# Antibody design against a bacterial cold-shock domain

This site mixes exposed aromatic rings with basic side chains and polar loops. A binder has to cover the rings while compensating the charges and backbone groups that it removes from water. The target was a cold-shock domain (CSD)-containing protein from Gammaproteobacteria, and the binder was an antibody Fv.

Target sequence: MQTGVVKWFNNAKGYGFILSDIGHVDIFAHYSAIEMEGYRTLKAGQCVSYETVDGAKGLHASHIKLLETVHVPTAQFNDNKQAEPTKRSNLSESAETT

Starting design: VH: QVQLQESGPGLVKPSETLSLTCTVSGFSISDYILHWVRQAPGKGLEWLGVINYGGDTDYNTPFTSRLTISVDTSKNQFSLKLSSVTAADTAVYYCARTDLTAMEHWGQGTLVTVSS VL: EIVLTQSPDFQSVTPKEKVTITCRASQSVSFFFHWYQQKPDQSPKLLIKHTSTLASGIPSRFSGSGSGTDFTLTINSLEAEDAATYYCQQSLENPETFGQGTKLEIK

A model of the two together, with the target as the first chain:
């Protein structure tokens, strides 16, 4: 079991990334792996627990659960301001930090 | 077996609304991410928009004022309406399903011609 | 908007030859990069997902490679049935976009 903070999540497409607390690695998050009632979605800044599974092209999260503690989104203070419509372009290749 | 099938009128008059339905089988549309893609005759593929398992949509920018994608979960169908059509909207229209991030399943496509 | 530029637009090839098609993205897309095959009067068919993973039922003569912005589809021993138009596609950001297509014909 690992913990991290949601970096971003695209609601319409049902996927995004978690930034791991240890190692600061981008972890792919798909809606089918989210364990919650109702509409399975995430928001930037939410703290989550998850397990990692090696996917075809990187680490995928499984058993994603919201943690009761809300992490202050560091993404608001990184390069993300310039990437409002392009946050997702920081993806899987670790083109992080906009 | 996963299947998608487009249906609707093959001919639509200019300025009217193009309306298509995608009927699916082998899965519940409420569990997946669904797309509309079109292809003008002799041209490439153009993404129109997406609707997710929770009913949220996102549309290609040129279509935001004219396009509506919706679901009918009781019929296991989702639909496309494109208003104020012109000849430039003549195309084969495809519905497709994403499994992870790629469109793994496609309908056969239906040709819609916009003509007087 | 992410622009995908394929090369070549058209290629006439002999069976059993190795074929290479390239696609360049205007920004990094790697994991969100896919290849589709389309035969005349048919719907597109997923060939390769996530840069290099073969889709179900796709022959092993097809392979994908690349990272970041530069991607390659390879057909290692062309079969006659591979005559088609090939499209690259990105699903990283909306609008999702396709390359302009590469038409392969058999000599």
């Amino acid at each position: 079991m690992q913990t991290g903070v949601v970096k971003w999540f695209n609601n319409a497409k049902g996927y995004g990334f978690i930034l791991s607390d240890i190692g600061h690695v981008d972890i792919f998050a798909h809606y089918s792996a989210i364990e919650m009632e109702g509409y399975r979605t995430l928001k930037a800044g939410q703290c989550v627990s998850y397990e990692t599974v090696d996917g075809a092209k990187g680490l995928h999260a499984s058993h994603i659960k919201l943690l009761e503690t809300v992490h202050v989104p560091t993404a608001q203070f990184n390069d993300n301001k310039q990437a409002e419509p392009t946050k997702r372009s920081n993806l899987s290749e670790s083109a992080e930090t906009t | 077996q996963v299947q998608l099938q487009e249906s609707g009128p093959g001919l639509v008059k200019p300025s009217e609304t193009l309306s298509l339905t995608c009927t699916v089988s082998g899965f519940s549309i409420s569990d997946y991410i669904l797309h509309w893609v079109r292809q003008a005759p002799g041209k490439g593929l153009e993404w129109l928009g997406v609707i997710n398992y929770g009913g949220d949509t996102d549309y290609n920018t040129p279509f935001t004022s004219r396009l509506t994608i919706s679901v009918d979960t009781s019929k296991n169908q989702f639909s496309l309406k494109l208003s104020s059509v012109t000849a430039a909207d003549t195309a084969v229209y495809y519905c497709a399903r994403t499994d992870l991030t790629a469109m793994e399943h496609w309908g056969q496509g239906t040709l819609v011609t916009v003509s007087s | 908007e992410i622009v995908l530029t394929q090369s070549p637009d058209f290629q006439s090839v002999t069976p059993k030859e190795k074929v290479t098609i390239t696609c360049r993205a205007s920004q990094s897309v790697s994991f969100f990069f896919h290849w589709y095959q389309q035969k005349p009067d048919q719907s597109p068919k997923l060939l390769i997902k996530h840069t290099s993973t073969l889709a179900s039922g796709i022959p092993s003569r097809f392979s994908g490679s690349g990272s970041g912005t530069d991607f390659t589809l390879t057909i290692n021993s062309l079969e006659a049935e591979d005559a088609a138009t090939y499209y690259c596609q990105q699903s990283l950001e909306n609008p999702e976009t396709f390359g302009q297509g590469t038409k392969l014909e058999i000599k």

All structures and outcomes here came from computation, and none was measured in an experiment. Heavy- and light-chain residues carry the prefixes H: and L:, target residues have no prefix, and numbering is sequential along each chain.

In the starting model, CDR-L1 and CDR-H3 covered the strand residues Tyr15, Phe17, Phe28 and His30. CDR-H2 met the loops around Asn11 and Tyr39, while CDR-L3 engaged Lys13. Each design was made from, and compared with, the best one so far, called the working design.

## The loop around Lys13

Design 1 combined H:Asp58Leu with L:Leu92Tyr and was predicted to bind far worse. H:Asp58 had only grazed Ala12, as L:Leu92 had Lys13, Tyr15 and Arg88. The variant could not be placed reliably on the target, and those marginal contacts did not explain why.

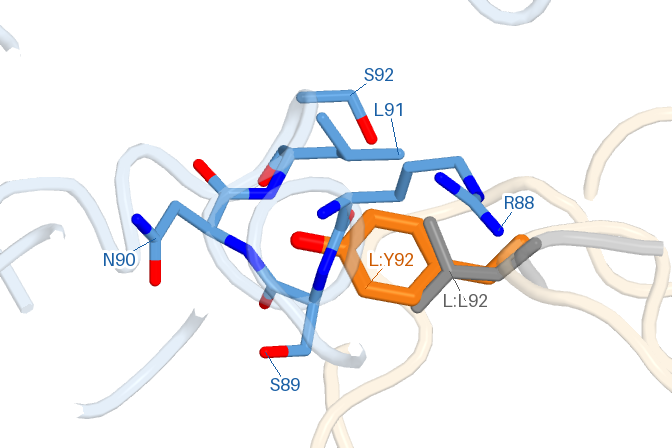
L:Leu92Tyr overlaid on the earlier pose, with the old side chain in gray, the new one in orange and target residues Arg88 to Ser92 in blue. In every panel, a dashed line is a polar contact in that particular model; some don't hold up in repeat predictions, and the text doesn't count them.

Design 2, H:Asn52Asp alone, was inferior by the score. The asparagine had hydrogen-bonded to Tyr39 and the Asn11 backbone while resting against Ala12 and Tyr39. With aspartate, the binding mode became uncertain. Aspartate has nearly the same shape but adds a charge and cannot donate a side-chain hydrogen bond, which probably suited this loop poorly.

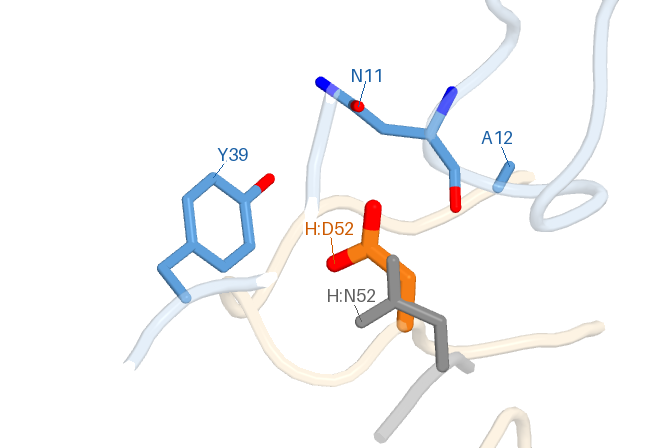
H:Asn52Asp beside Asn11, Ala12 and Tyr39.

With H:Ile33Asn and L:Glu96Lys, design 3 was expected to be a much weaker binder. H:Ile33 had lain against Lys13 and Tyr31, and L:Glu96 had formed a salt bridge with Lys13. No dependable pose emerged. Repulsion between the lysines was a plausible cause, although the loss of nonpolar surface at H:33 may also have mattered.

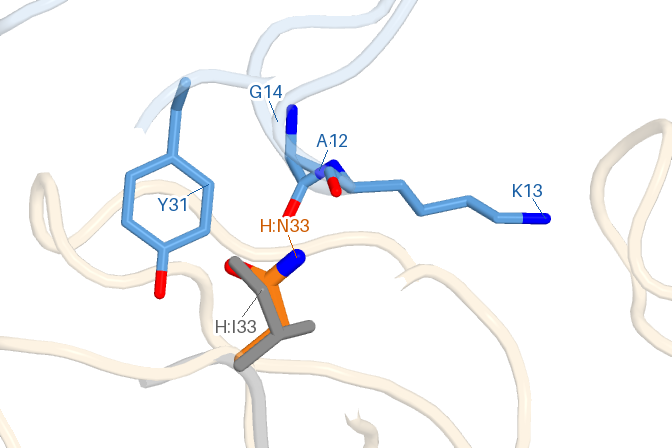
H:Ile33Asn overlaid on the earlier pose, with Ala12, Lys13, Gly14 and Tyr31.

Design 4 paired H:Ile33Val with L:Leu92Phe, was predicted to bind far better, and became the working design. L:Phe92 reached Trp8, whereas the leucine had made only glancing contacts. The smaller H:Val33 stayed against Lys13 but left Tyr31. The binder also shifted, bringing H:Val50 and L:Asn94 against Lys13 and L:Phe31 against Phe17. Aromatic packing and a closer fit around the lysine could both have helped, but neither mutation was tested alone.

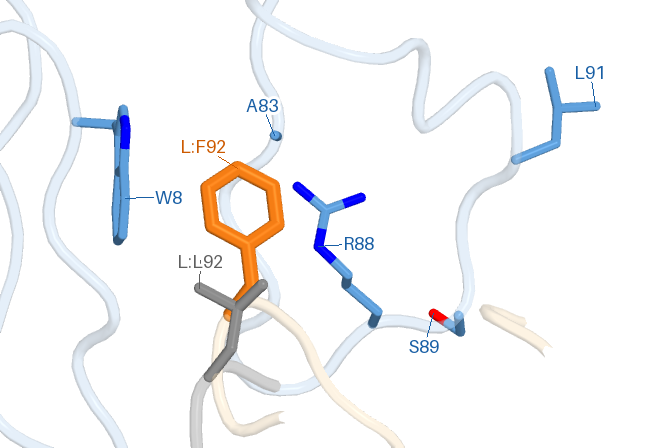
L:Leu92Phe with target residues Trp8, Ala83, Arg88, Ser89 and Leu91.

## Around Tyr15 and Tyr39

H:Asp31Ala and L:Ser91Asp made design 5 far inferior by the score. H:Ala31 lacked its predecessor's backbone hydrogen bond to Tyr31. L:Asp91 kept a backbone bond to Tyr15 but lost the one to Lys13, along with the serine's side-chain bond to Tyr15. As the pose moved, H:Asn52 parted from Tyr39 and H:Tyr53 from Tyr31. New contacts with Asn10, Asn11 and Phe17 apparently did not compensate.

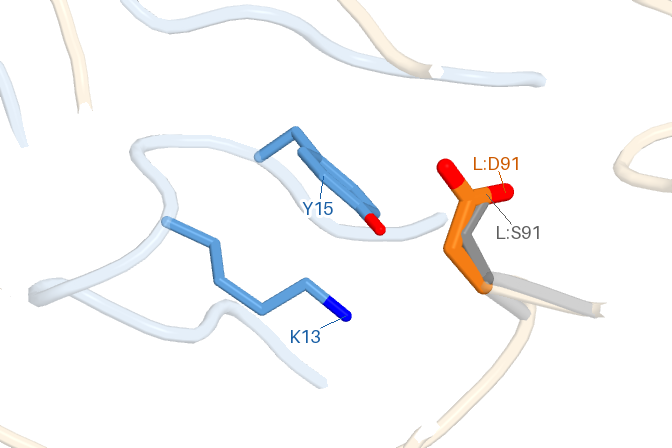
L:Ser91Asp near Lys13 and Tyr15, with the old binder overlaid on the new pose.

Design 6 carried H:Leu100Pro and L:Ser91Asn and was expected to be a weaker binder. The asparagine preserved the hydrogen bonds to Lys13 and Tyr15, while the proline stayed against His30 and added a backbone bond to it. The contacts therefore left the decline unexplained. Proline's restricted backbone or asparagine's extra bulk may have introduced strain.

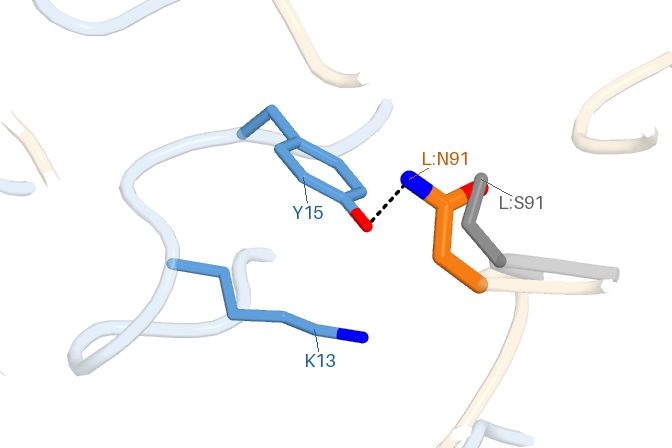
L:Ser91Asn beside Lys13 and Tyr15.

In design 7, H:Tyr53His alone made predicted binding far worse. The tyrosine had contacted Gly14, Tyr31, Tyr39 and Arg40 and hydrogen-bonded to the Arg40 backbone. Histidine merely brushed Tyr39, and L:Phe31 lost contact with Phe17. The shorter, more polar side chain probably could not span the surface that the phenol had covered.

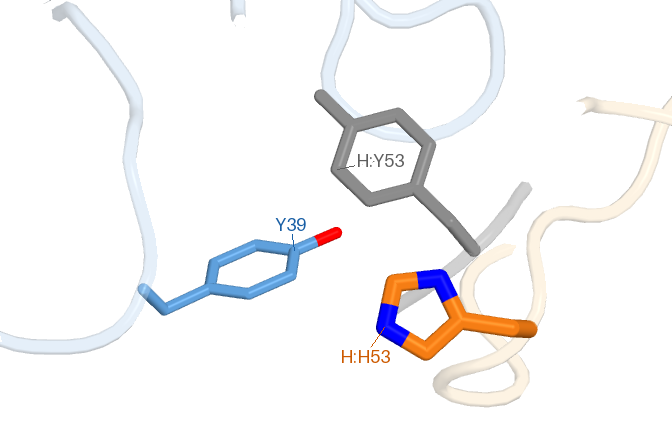
H:Tyr53His near Tyr39, with the old binder overlaid on the new pose.

## Polar partners of Lys13 and Lys57

Design 8 introduced L:Asn94Asp and was expected to be a stronger binder, so the mutation was carried forward. The hydrogen bond to Lys13 became a salt bridge, packing against the lysine persisted, and a hydrogen bond to Asn10 appeared. The same substitution had been unfavorable at H:52, but here the carboxylate had a positive partner, which likely made the difference.

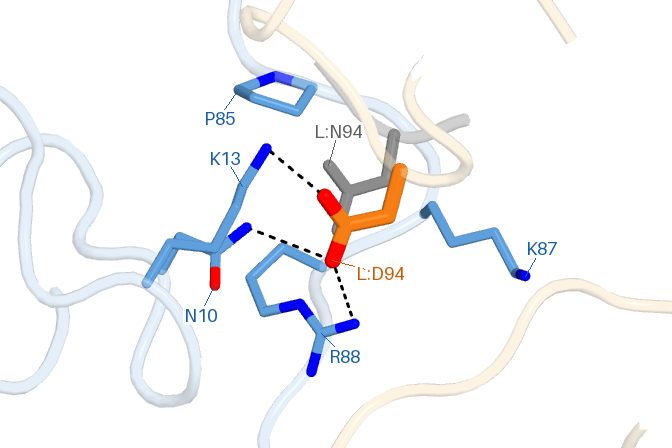
L:Asn94Asp with Asn10, Lys13, Pro85, Lys87 and Arg88.

Adding H:Thr98Gln and L:His50Glu made design 9 superior by the score, and both mutations joined the working design. The threonine had made no lasting target contact, whereas the longer glutamine hydrogen-bonded to the Lys13 backbone. L:Glu50, like the histidine, only skirted Lys57, and H:Leu100 gained contact with Phe28. The new hydrogen bond offered one explanation, but longer-range attraction between glutamate and Lys57 could also have contributed.

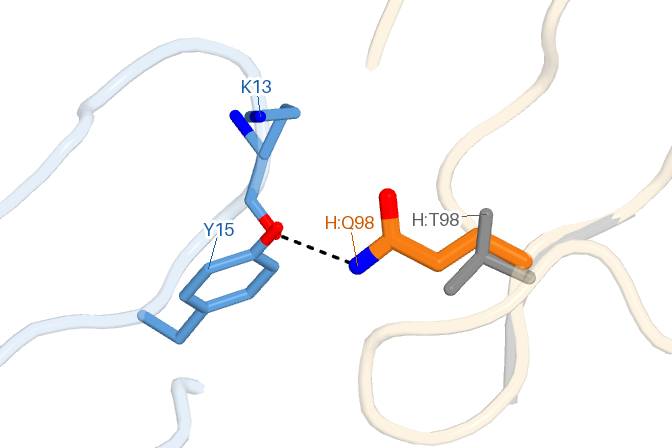
H:Thr98Gln beside Lys13 and Tyr15.

Design 10 combined the reversion L:Glu50His with L:Ser91Asp and was predicted to bind worse. L:50 remained at the fringe of Lys57. L:Asp91 kept the backbone bonds this time but again lacked the side-chain bond to Tyr15. The binder moved, with H:Val50 meeting Ala12 and H:Val33 leaving Tyr31, which it had regained in the working design. A carboxylate seemed a poor substitute for the serine hydroxyl, though the reversion may have shared the cost.

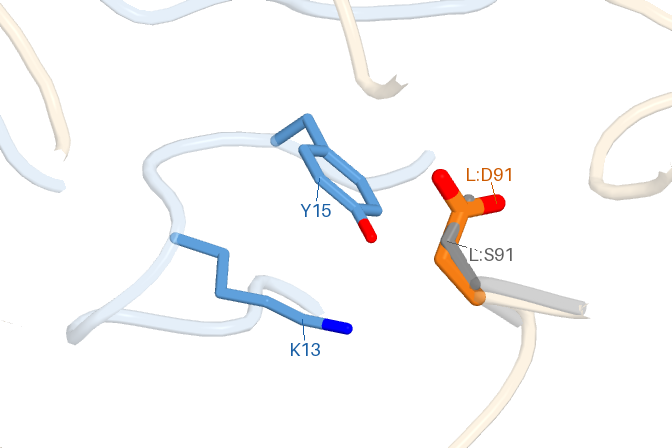
L:Ser91Asp with Lys13 and Tyr15, the old binder superimposed on the new pose.

## The aromatic strands and their flanking loops

Design 11, with H:Asn52Asp and H:Thr101Ala, was expected to be a far weaker binder. H:Asn52 had been bonded to Tyr39 and the backbones of Asn11 and Ala12, while H:Thr101 had covered Tyr15 and Phe28. As in design 2, the complex could not be modelled with confidence. Trimming the threonine may have added to the aspartate's penalty, although the working design had also changed since then.

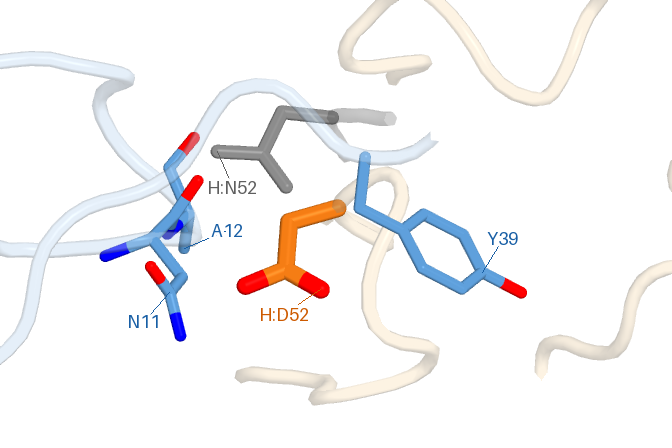
H:Asn52Asp among Asn11, Ala12 and Tyr39.

L:Ser52Arg and L:Phe92Met left design 12 about level by the score, and neither was kept. The arginine traded the serine's hydrogen bond to Lys57 for one to the Ala56 backbone, and L:Glu50 settled against Lys57. Methionine maintained the contact with Trp8. Unless opposing effects cancelled, a flexible nonpolar side chain could apparently stand in for the ring at L:92.

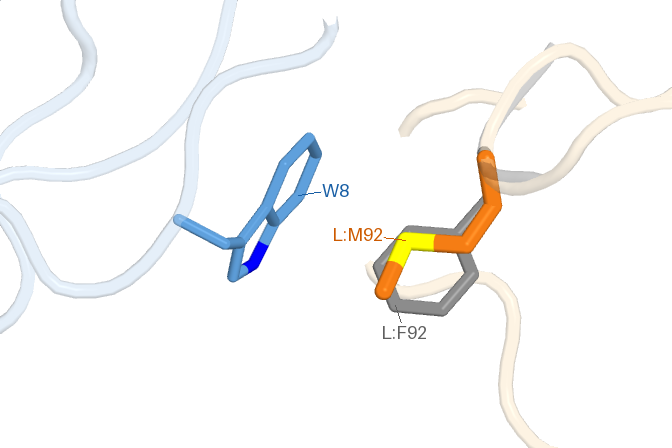
L:Phe92Met beside Trp8.

Design 13 carried H:Asp99Thr and H:Thr101Val and was predicted to bind about as well as the working design, which stayed unchanged. H:Thr99 lost the backbone hydrogen bond to His30 and retained only faint contact. Valine, close to threonine in shape, still covered Tyr15 and Phe28, suggesting that shape mattered more than the hydroxyl at H:101.

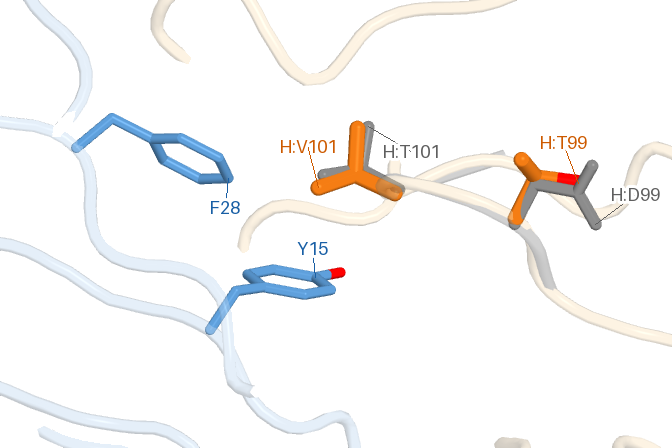
H:Thr101Val and H:Asp99Thr with Tyr15 and Phe28, the old binder overlaid on the new pose.

With H:Tyr53Asp and H:Leu100Val, design 14 was inferior by the score. The aspartate gave up Tyr31 and the Arg40 backbone and scarcely reached Tyr39. Valine stayed against Phe28 and His30 but lost the backbone bond to His30. In the altered pose, H:Asp56 met Ala12 and L:Glu50 met Lys57, but H:Val33 left Tyr31, and hydrogen bonds broke between H:Asn52 and Ala12 and between H:Asp56 and Tyr39. Given design 7, removing the tyrosine probably contributed.

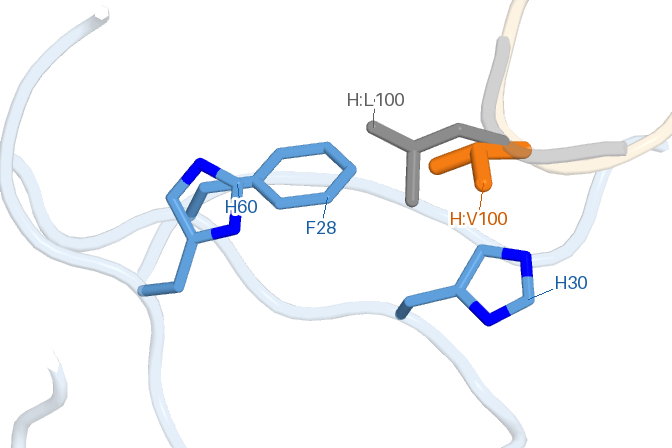
H:Leu100Val with Phe28, His30 and His60.

Design 15 paired H:Asn52Gly with L:Glu93Tyr and was predicted to bind worse. Glycine lost the asparagine's hydrogen bonds and kept only a trace of contact with Ala12, while either residue at L:93 was peripheral to Lys13. H:Asp56 exchanged packing against Tyr39 for Asn11 and Ala12, and H:Tyr53 reached Gly14, but H:Val33 left Tyr31 and L:Phe32 left Trp8. The missing amide was the likelier cause, though it was not isolated.

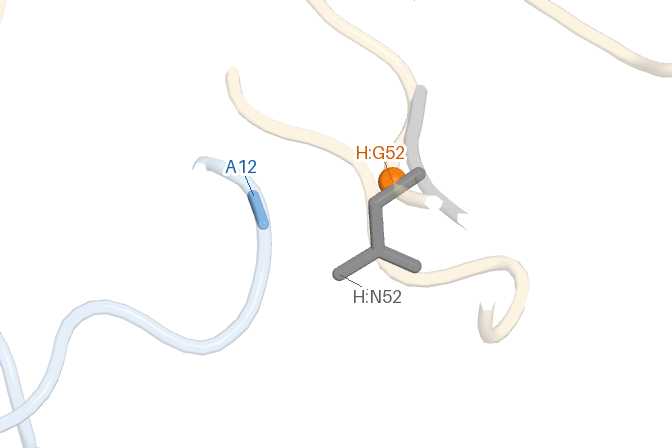
H:Asn52Gly near Ala12, with the old binder overlaid on the new pose.

Design 16, bearing H:Val33Gly and H:Tyr53Leu, was expected to be a much weaker binder. Glycine gave up Lys13 and Tyr31 and only grazed Ala12. Leucine retained Tyr39 but neither Tyr31 nor the bond to Arg40. The binder shifted, and H:Asp99 and H:Leu100 lost their backbone bonds to His30. New packing by H:Asp56 against Asn11 and Ala12, and by H:Gln98 against Lys13, apparently could not offset these losses.

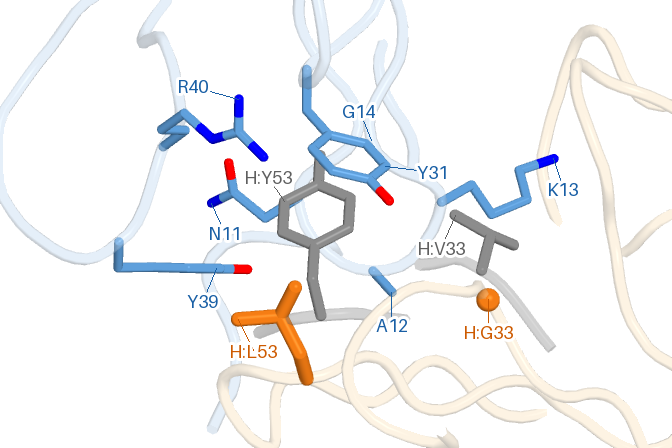
H:Tyr53Leu and H:Val33Gly with Asn11 to Gly14, Tyr31, Tyr39 and Arg40.

## The whole interface

The best overall was design 9, which carried H:Ile33Val, H:Thr98Gln, L:His50Glu, L:Leu92Phe and L:Asn94Asp. It was predicted to bind far better than the starting design, and its interface was modelled with confidence.

Final design: VH: QVQLQESGPGLVKPSETLSLTCTVSGFSISDYVLHWVRQAPGKGLEWLGVINYGGDTDYNTPFTSRLTISVDTSKNQFSLKLSSVTAADTAVYYCARQDLTAMEHWGQGTLVTVSS VL: EIVLTQSPDFQSVTPKEKVTITCRASQSVSFFFHWYQQKPDQSPKLLIKETSTLASGIPSRFSGSGSGTDFTLTINSLEAEDAATYYCQQSFEDPETFGQGTKLEIK

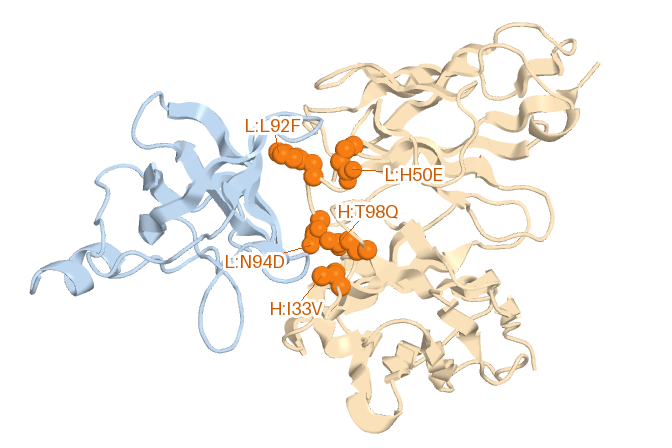
The final complex, with the target in pale blue, the binder in pale orange and side chains that differ from the start as orange spheres.

The predictions favored surrounding Lys13 with complementary chemistry: carboxylates at L:94 and L:96 for its charge, valines at H:33 and H:50 for nonpolar packing, and H:Gln98 for its backbone. On the aromatic strands they favored largely nonpolar cover from L:Phe31, L:Phe32, H:Leu100 and H:Thr101, extended to Trp8 by L:Phe92. Methionine at L:92 and valine at H:101 appeared tolerable, each alongside another mutation.

At the loops, the models preferred a neutral amide at H:52 and a tyrosine at H:53 that reached across Tyr31 and Tyr39 to the Arg40 backbone. Single mutations supported both choices, whereas the preference for a small hydroxyl at L:91, beside Tyr15, rested on paired ones. The changes to avoid, by these predictions, were aspartate at H:52 and smaller side chains at H:53 and, less certainly, glycine at H:52, glycine or asparagine at H:33, proline at H:100, aspartate or asparagine at L:91, and a positive charge at L:96.